# Mutating a minibinder against a RelE/ParE family toxin

The target is a type II toxin-antitoxin system RelE/ParE family toxin from Bacteroidota.

Target sequence: MDYIIEFADKAQFELFDGWSWYEMQQTGLGNRFEDEVYKKIEQVRKNPLFYMVVGKHRQANTEVFPYVIVFRIEKKRNVIWIASIFHTSRHPKRKNR

Starting binder sequence: QRDLSKMSIAELVQLALEETDDPEFRAELEELRDLADRYERASAAGDEEAMEELREEQKYTAFIIHQFAKQYGLEELFRALFRAWENQ

All structures and effects on binding here are a prediction model's estimates, presumably reasonable but never measured.

## Along binder helices 3 and 4

The W85Y mutant, in binder helix 4, looks like a better binder than the starting design in the prediction. The model cannot place the starting design on the target with confidence, so there are no earlier contacts to compare. Tyr85 is smaller and more polar than tryptophan, but it makes no consistent contact with the target, which leaves the gain unexplained. This mutant becomes the baseline.

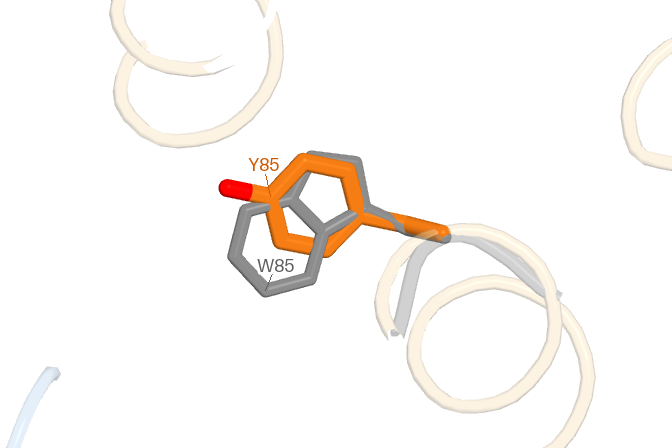
W85Y, with the old binder laid onto the new pose, the old side chain gray and the new one orange; target residues are blue in close-ups, but none is near enough to draw here. Each close-up shows one of several predicted models, with close polar atoms joined by dashes; the text goes by what most predictions agree on, which may be fewer bonds.

Given K59F in helix 3, the model expects essentially unaltered binding. Binder Lys59 lies against target Phe13 and Phe16 and forms a salt bridge with target Asp17. Phe59 keeps the aromatic neighbors but gives up the bridge. Elsewhere, binder Phe82 and Glu86 pick up target Trp19 and Met24, respectively, while binder Arg83 loses its hydrogen bond to the Met24 backbone. These changes may cancel out, and the baseline stays.

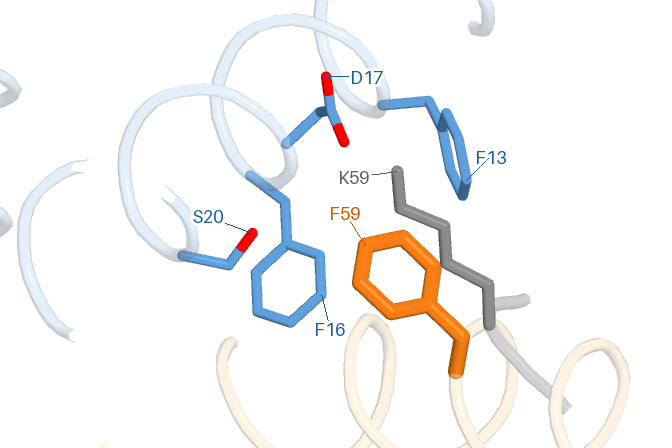
K59F with target Phe13, Phe16, Asp17 and Ser20.

E56D, in helix 3: a predicted improvement on the baseline. Neither glutamate nor the shorter aspartate holds a contact with the target, and binder Arg83 again loses its hydrogen bond to the backbone of target Met24. The contacts do not account for the gain. E56D is carried forward with W85Y.

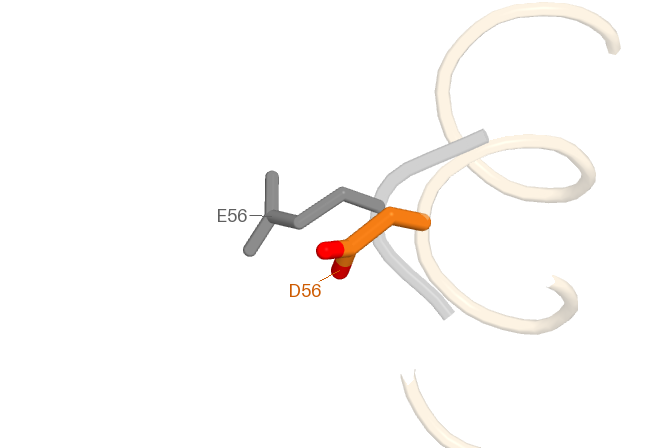
E56D, with no target residue close enough to draw.

Next is R79V in helix 4, predicted to bind about as tightly as the baseline. Binder Arg79 rests against target Glu23 and Thr27, pairing its charge with Glu23. Valine loses the salt bridge and Thr27, stays against Glu23 and reaches target Trp19. Nonpolar contact with the indole may make up for the lost ion pair. The mutation is not kept.

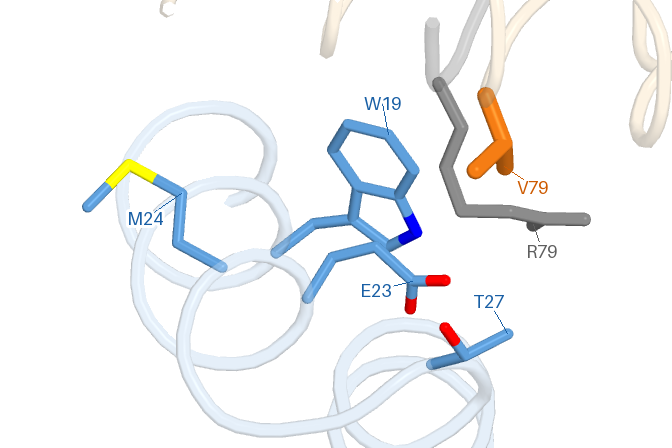
R79V with target Trp19, Glu23, Met24 and Thr27.

The helix 3 mutant combining R55D, A62L and H66R looks like a better binder than the baseline in the model. Binder position 55 has no lasting target contact before or after, and position 62 only grazes target Phe16 as either residue. Arg66 preserves the histidine's contacts with target Phe16 and Trp19 and adds a salt bridge to target Glu34, which binder Lys70 gives up.

Meanwhile, binder Phe82 gains target Trp19 and Glu23, and binder Arg79 loses its close fit against target Glu23 and Thr27. Arginine plausibly suits position 66 because it can lie along aromatic rings and still reach a carboxylate, but this mutant cannot assign credit to any one mutation. All three enter the baseline.

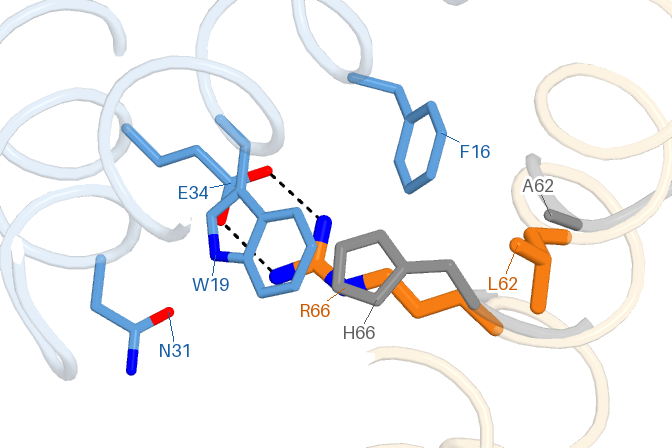
H66R and A62L with target Phe16, Trp19, Asn31 and Glu34.

## Helix 4 opposite target Trp19 and Met24

With E86P, the model expects greatly diminished binding. Binder Glu86 lies against target Met24, and proline does not maintain that contact. Proline also lacks the backbone NH used in helical hydrogen bonds, so it may distort the end of helix 4. The baseline keeps Glu86.

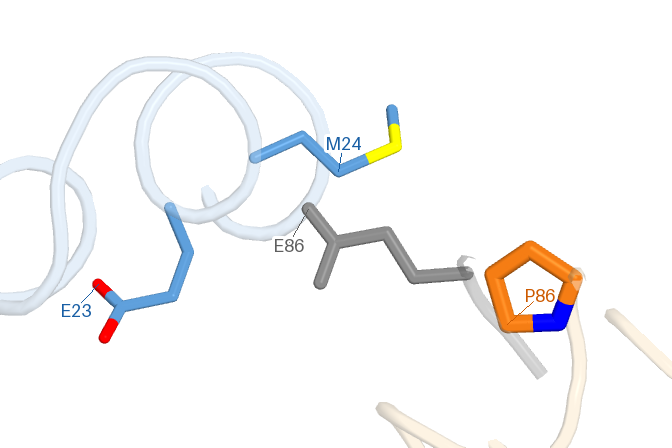
E86P with target Glu23 and Met24.

F82Q: a large predicted regression from the baseline. Binder Phe82 covers target Trp19, Ser20, Glu23 and Met24, and with glutamine the model no longer finds a reliable placement for the binder. A flexible polar amide is probably a poor substitute for a ring that spans neighboring turns of the target helix. Phe82 stays.

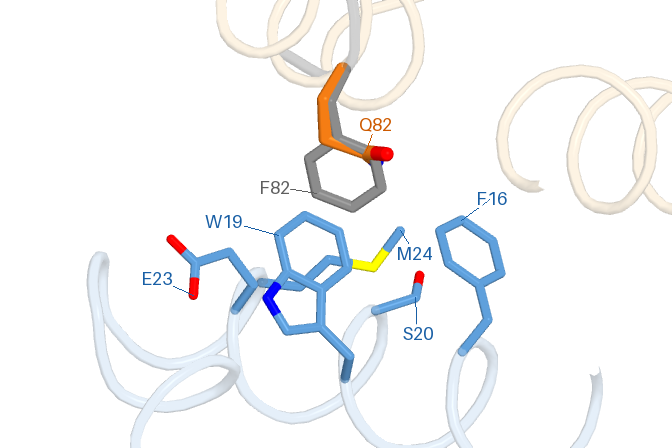
F82Q laid onto the earlier design's pose, with target Phe16, Trp19, Ser20, Glu23 and Met24.

The mutation under evaluation is F78L, and the result is predicted to bind far more loosely than the baseline. Binder Phe78 sits against target Phe16 and Trp19, whereas the leucine mutant's position on the target is uncertain. Leucine is also hydrophobic, which suggests that the size or flat face of the ring matters among these target aromatics. Phe78 is retained.

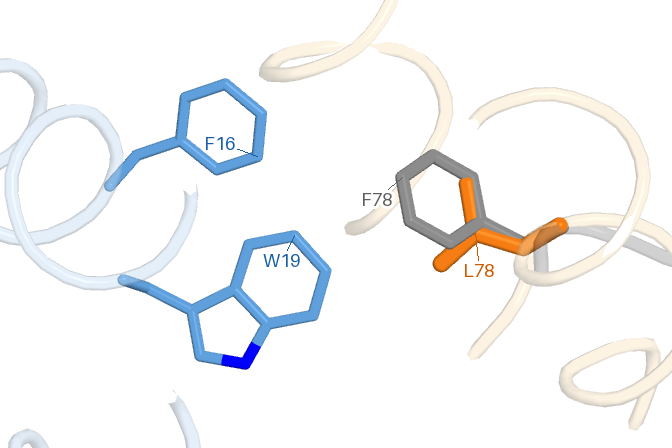
F78L laid onto the earlier design's pose, with target Phe16 and Trp19.

## Binder helix 2

The E40A mutant looks like neither a better nor a worse binder than the baseline in the prediction. Neither glutamate nor alanine engages the target consistently, which fits the lack of effect from removing this charge. The baseline is unchanged.

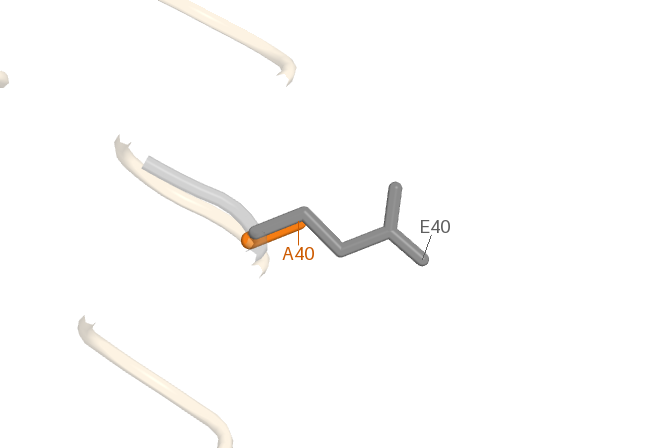
E40A, with no target residue near enough to show.

## Helix 3 opposite target Phe13 and Phe16

Given F63H, the model expects diminished binding. Binder Phe63 nestles against target Gln12, Phe13 and Phe16, and histidine keeps the same partners. Binder Gln67 even gains a hydrogen bond to target Gln12, and binder Lys59 settles against target Asp17. The smaller, more polar imidazole presumably matches the target's phenyl rings less well, outweighing these additions. The mutation is dropped.

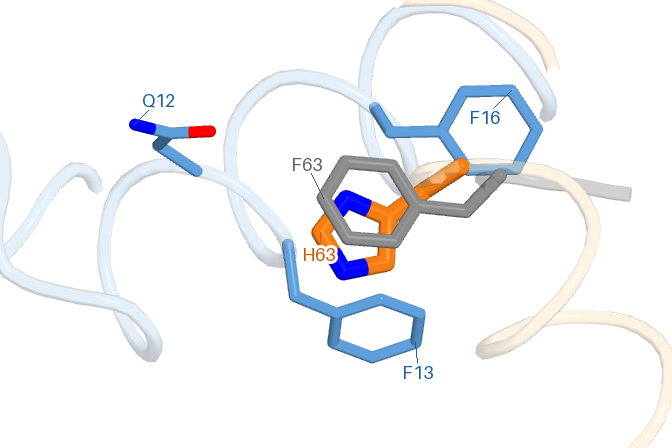
F63H with target Gln12, Phe13 and Phe16.

R66M: a steep regression in computed binding. Binder Arg66 runs along target Phe16 and Trp19 and bridges to target Glu34, while the methionine mutant cannot be placed with confidence. Methionine offers a long nonpolar chain without the charge, so the guanidinium group and its salt bridge are likely important on this baseline. Arg66 stays.

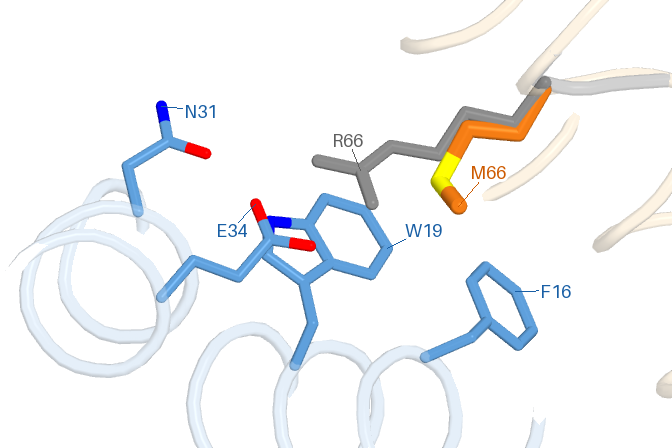
R66M laid onto the earlier design's pose, with target Phe16, Trp19, Asn31 and Glu34.

Evaluating F63L gives a much looser predicted binder than the baseline. Leucine still meets target Phe13 and Phe16 but loses Gln12. Contacts also shift along helix 4: binder Phe82 trades target Trp19 and Glu23 for Phe16, binder Glu86 leaves target Met24, and binder Arg79 gains target Thr27. Replacing the flat ring with a branched side chain may change how the whole binder is seated. The mutant is set aside.

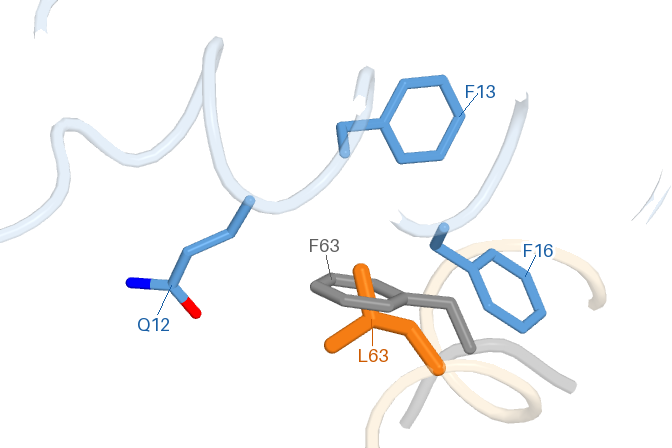
F63L with target Gln12, Phe13 and Phe16.

The F63W mutant looks like a far worse binder than the baseline in the model. Tryptophan touches target Gln12, Phe13 and Phe16, as phenylalanine does, so its partners alone do not explain the drop. The larger indole may fit awkwardly, and binder Lys59 now lies near target Arg94, where like charges could repel. Phe63 stays.

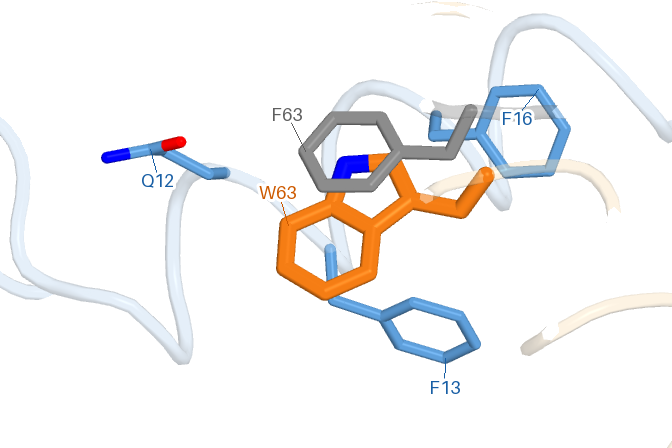
F63W with target Gln12, Phe13 and Phe16.

For F63G, the model expects sharply diminished binding. Glycine loses target Gln12 and Phe13 and only brushes Phe16. Binder Leu62 and Phe82 close in on target Phe16, and binder Lys70 regains its salt bridge with target Glu34, but these apparently cannot replace the ring. Glycine may also destabilize helix 3. The baseline stands.

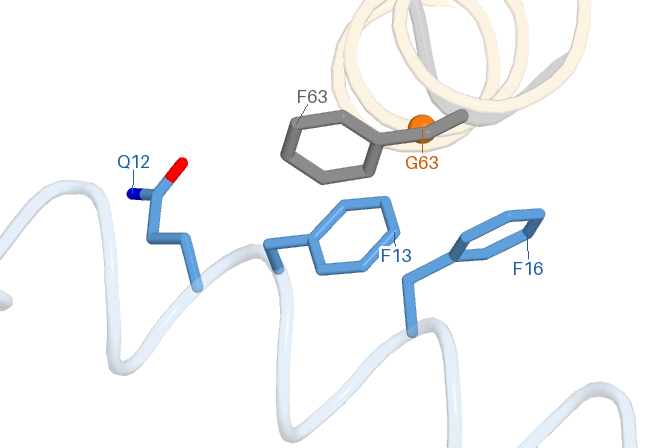
F63G with target Gln12, Phe13 and Phe16.

Y60L, F63H and Q67H together: a large predicted regression. In the baseline, binder Tyr60 leans on target Phe13, binder Phe63 meets target Gln12, Phe13 and Phe16, and binder Gln67 skims target Gln12. The mutant has no dependable placement from which to read contacts. F63H alone costs less, so Y60L, Q67H or both probably add to the damage, though their shares cannot be separated. None is kept.

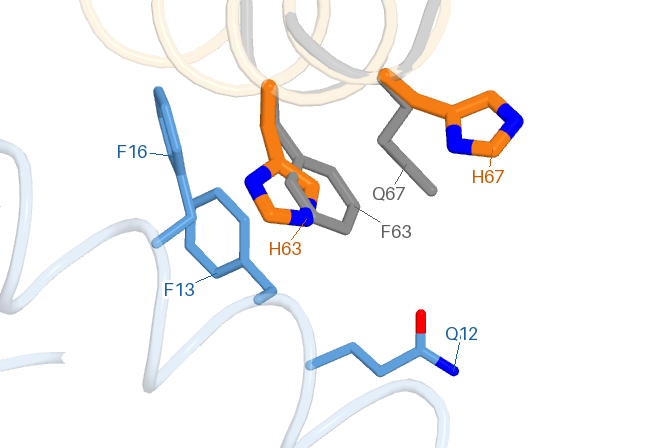
F63H and Q67H laid onto the earlier design's pose, with target Gln12, Phe13 and Phe16.

## Binder positions 59 and 79

Here K59F is paired with R79L, and the result is predicted to bind more tightly than the baseline. Binder Lys59 touches target Phe13 and forms a salt bridge with Asp17, whereas Phe59 spreads across target Phe13, Phe16, Asp17 and Ser20. Binder Arg79 has only glancing contact with target Glu23 and Asn31, whereas Leu79 rests on target Trp19. Binder Arg83 gains a salt bridge to target Glu23 as binder Phe82 loses contact with that residue.

Broader nonpolar coverage of the target's aromatic rings is a plausible cause. However, K59F alone is neutral on an earlier baseline, as is R79V, which also reaches target Trp19. The gain could therefore come from leucine, from the pairing or from the changed background. Both mutations are kept.

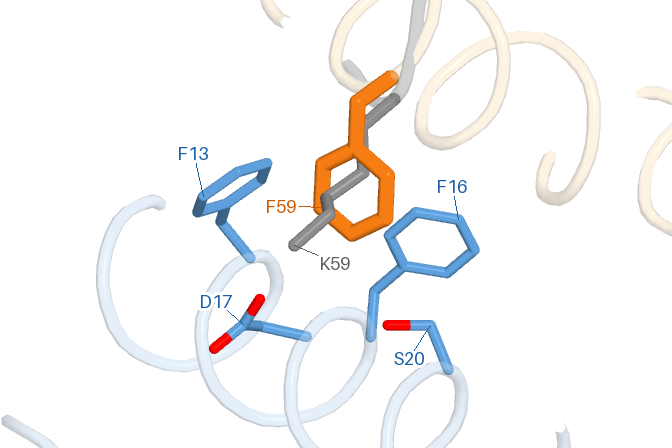
K59F with target Phe13, Phe16, Asp17 and Ser20.

## The whole interface

The best design carries W85Y, E56D, R55D, A62L, H66R, K59F and R79L. It is predicted to bind far better than the start, and the model is confident in its interface.

Final binder sequence: QRDLSKMSIAELVQLALEETDDPEFRAELEELRDLADRYERASAAGDEEAMEELDDEQFYTLFIIRQFAKQYGLEELFLALFRAYENQ

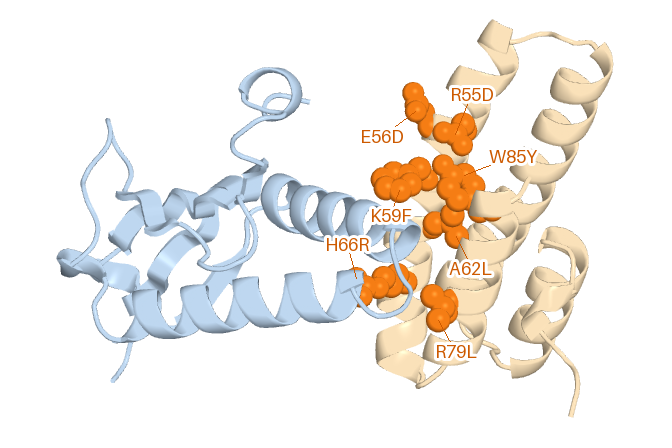
The final complex, with the target pale blue, the binder pale orange and side chains that differ from the start shown as orange spheres.

The predictions favor a binder that covers target Phe13, Phe16 and Trp19 with nonpolar side chains of the appropriate shape from helices 3 and 4. Phenylalanine is preferred at binder positions 63, 78 and 82 over every replacement tried. Position 66 favors arginine, which combines contact with the target's rings and a salt bridge to target Glu34.

Around this core, binder Phe59 and Leu79 are favored as a pair, and binder Tyr60 helps cover target Phe13. Binder Arg83 pairs with target Glu23 and hydrogen bonds to target Thr27, while binder Glu86 lies against target Met24. The model also prefers Tyr85 and Asp56 in the binder, for reasons the contacts do not reveal.

The predictions argue against a smaller, bulkier or more polar residue at binder position 63, and against leucine at 78, glutamine at 82, uncharged methionine at 66 and proline at 86.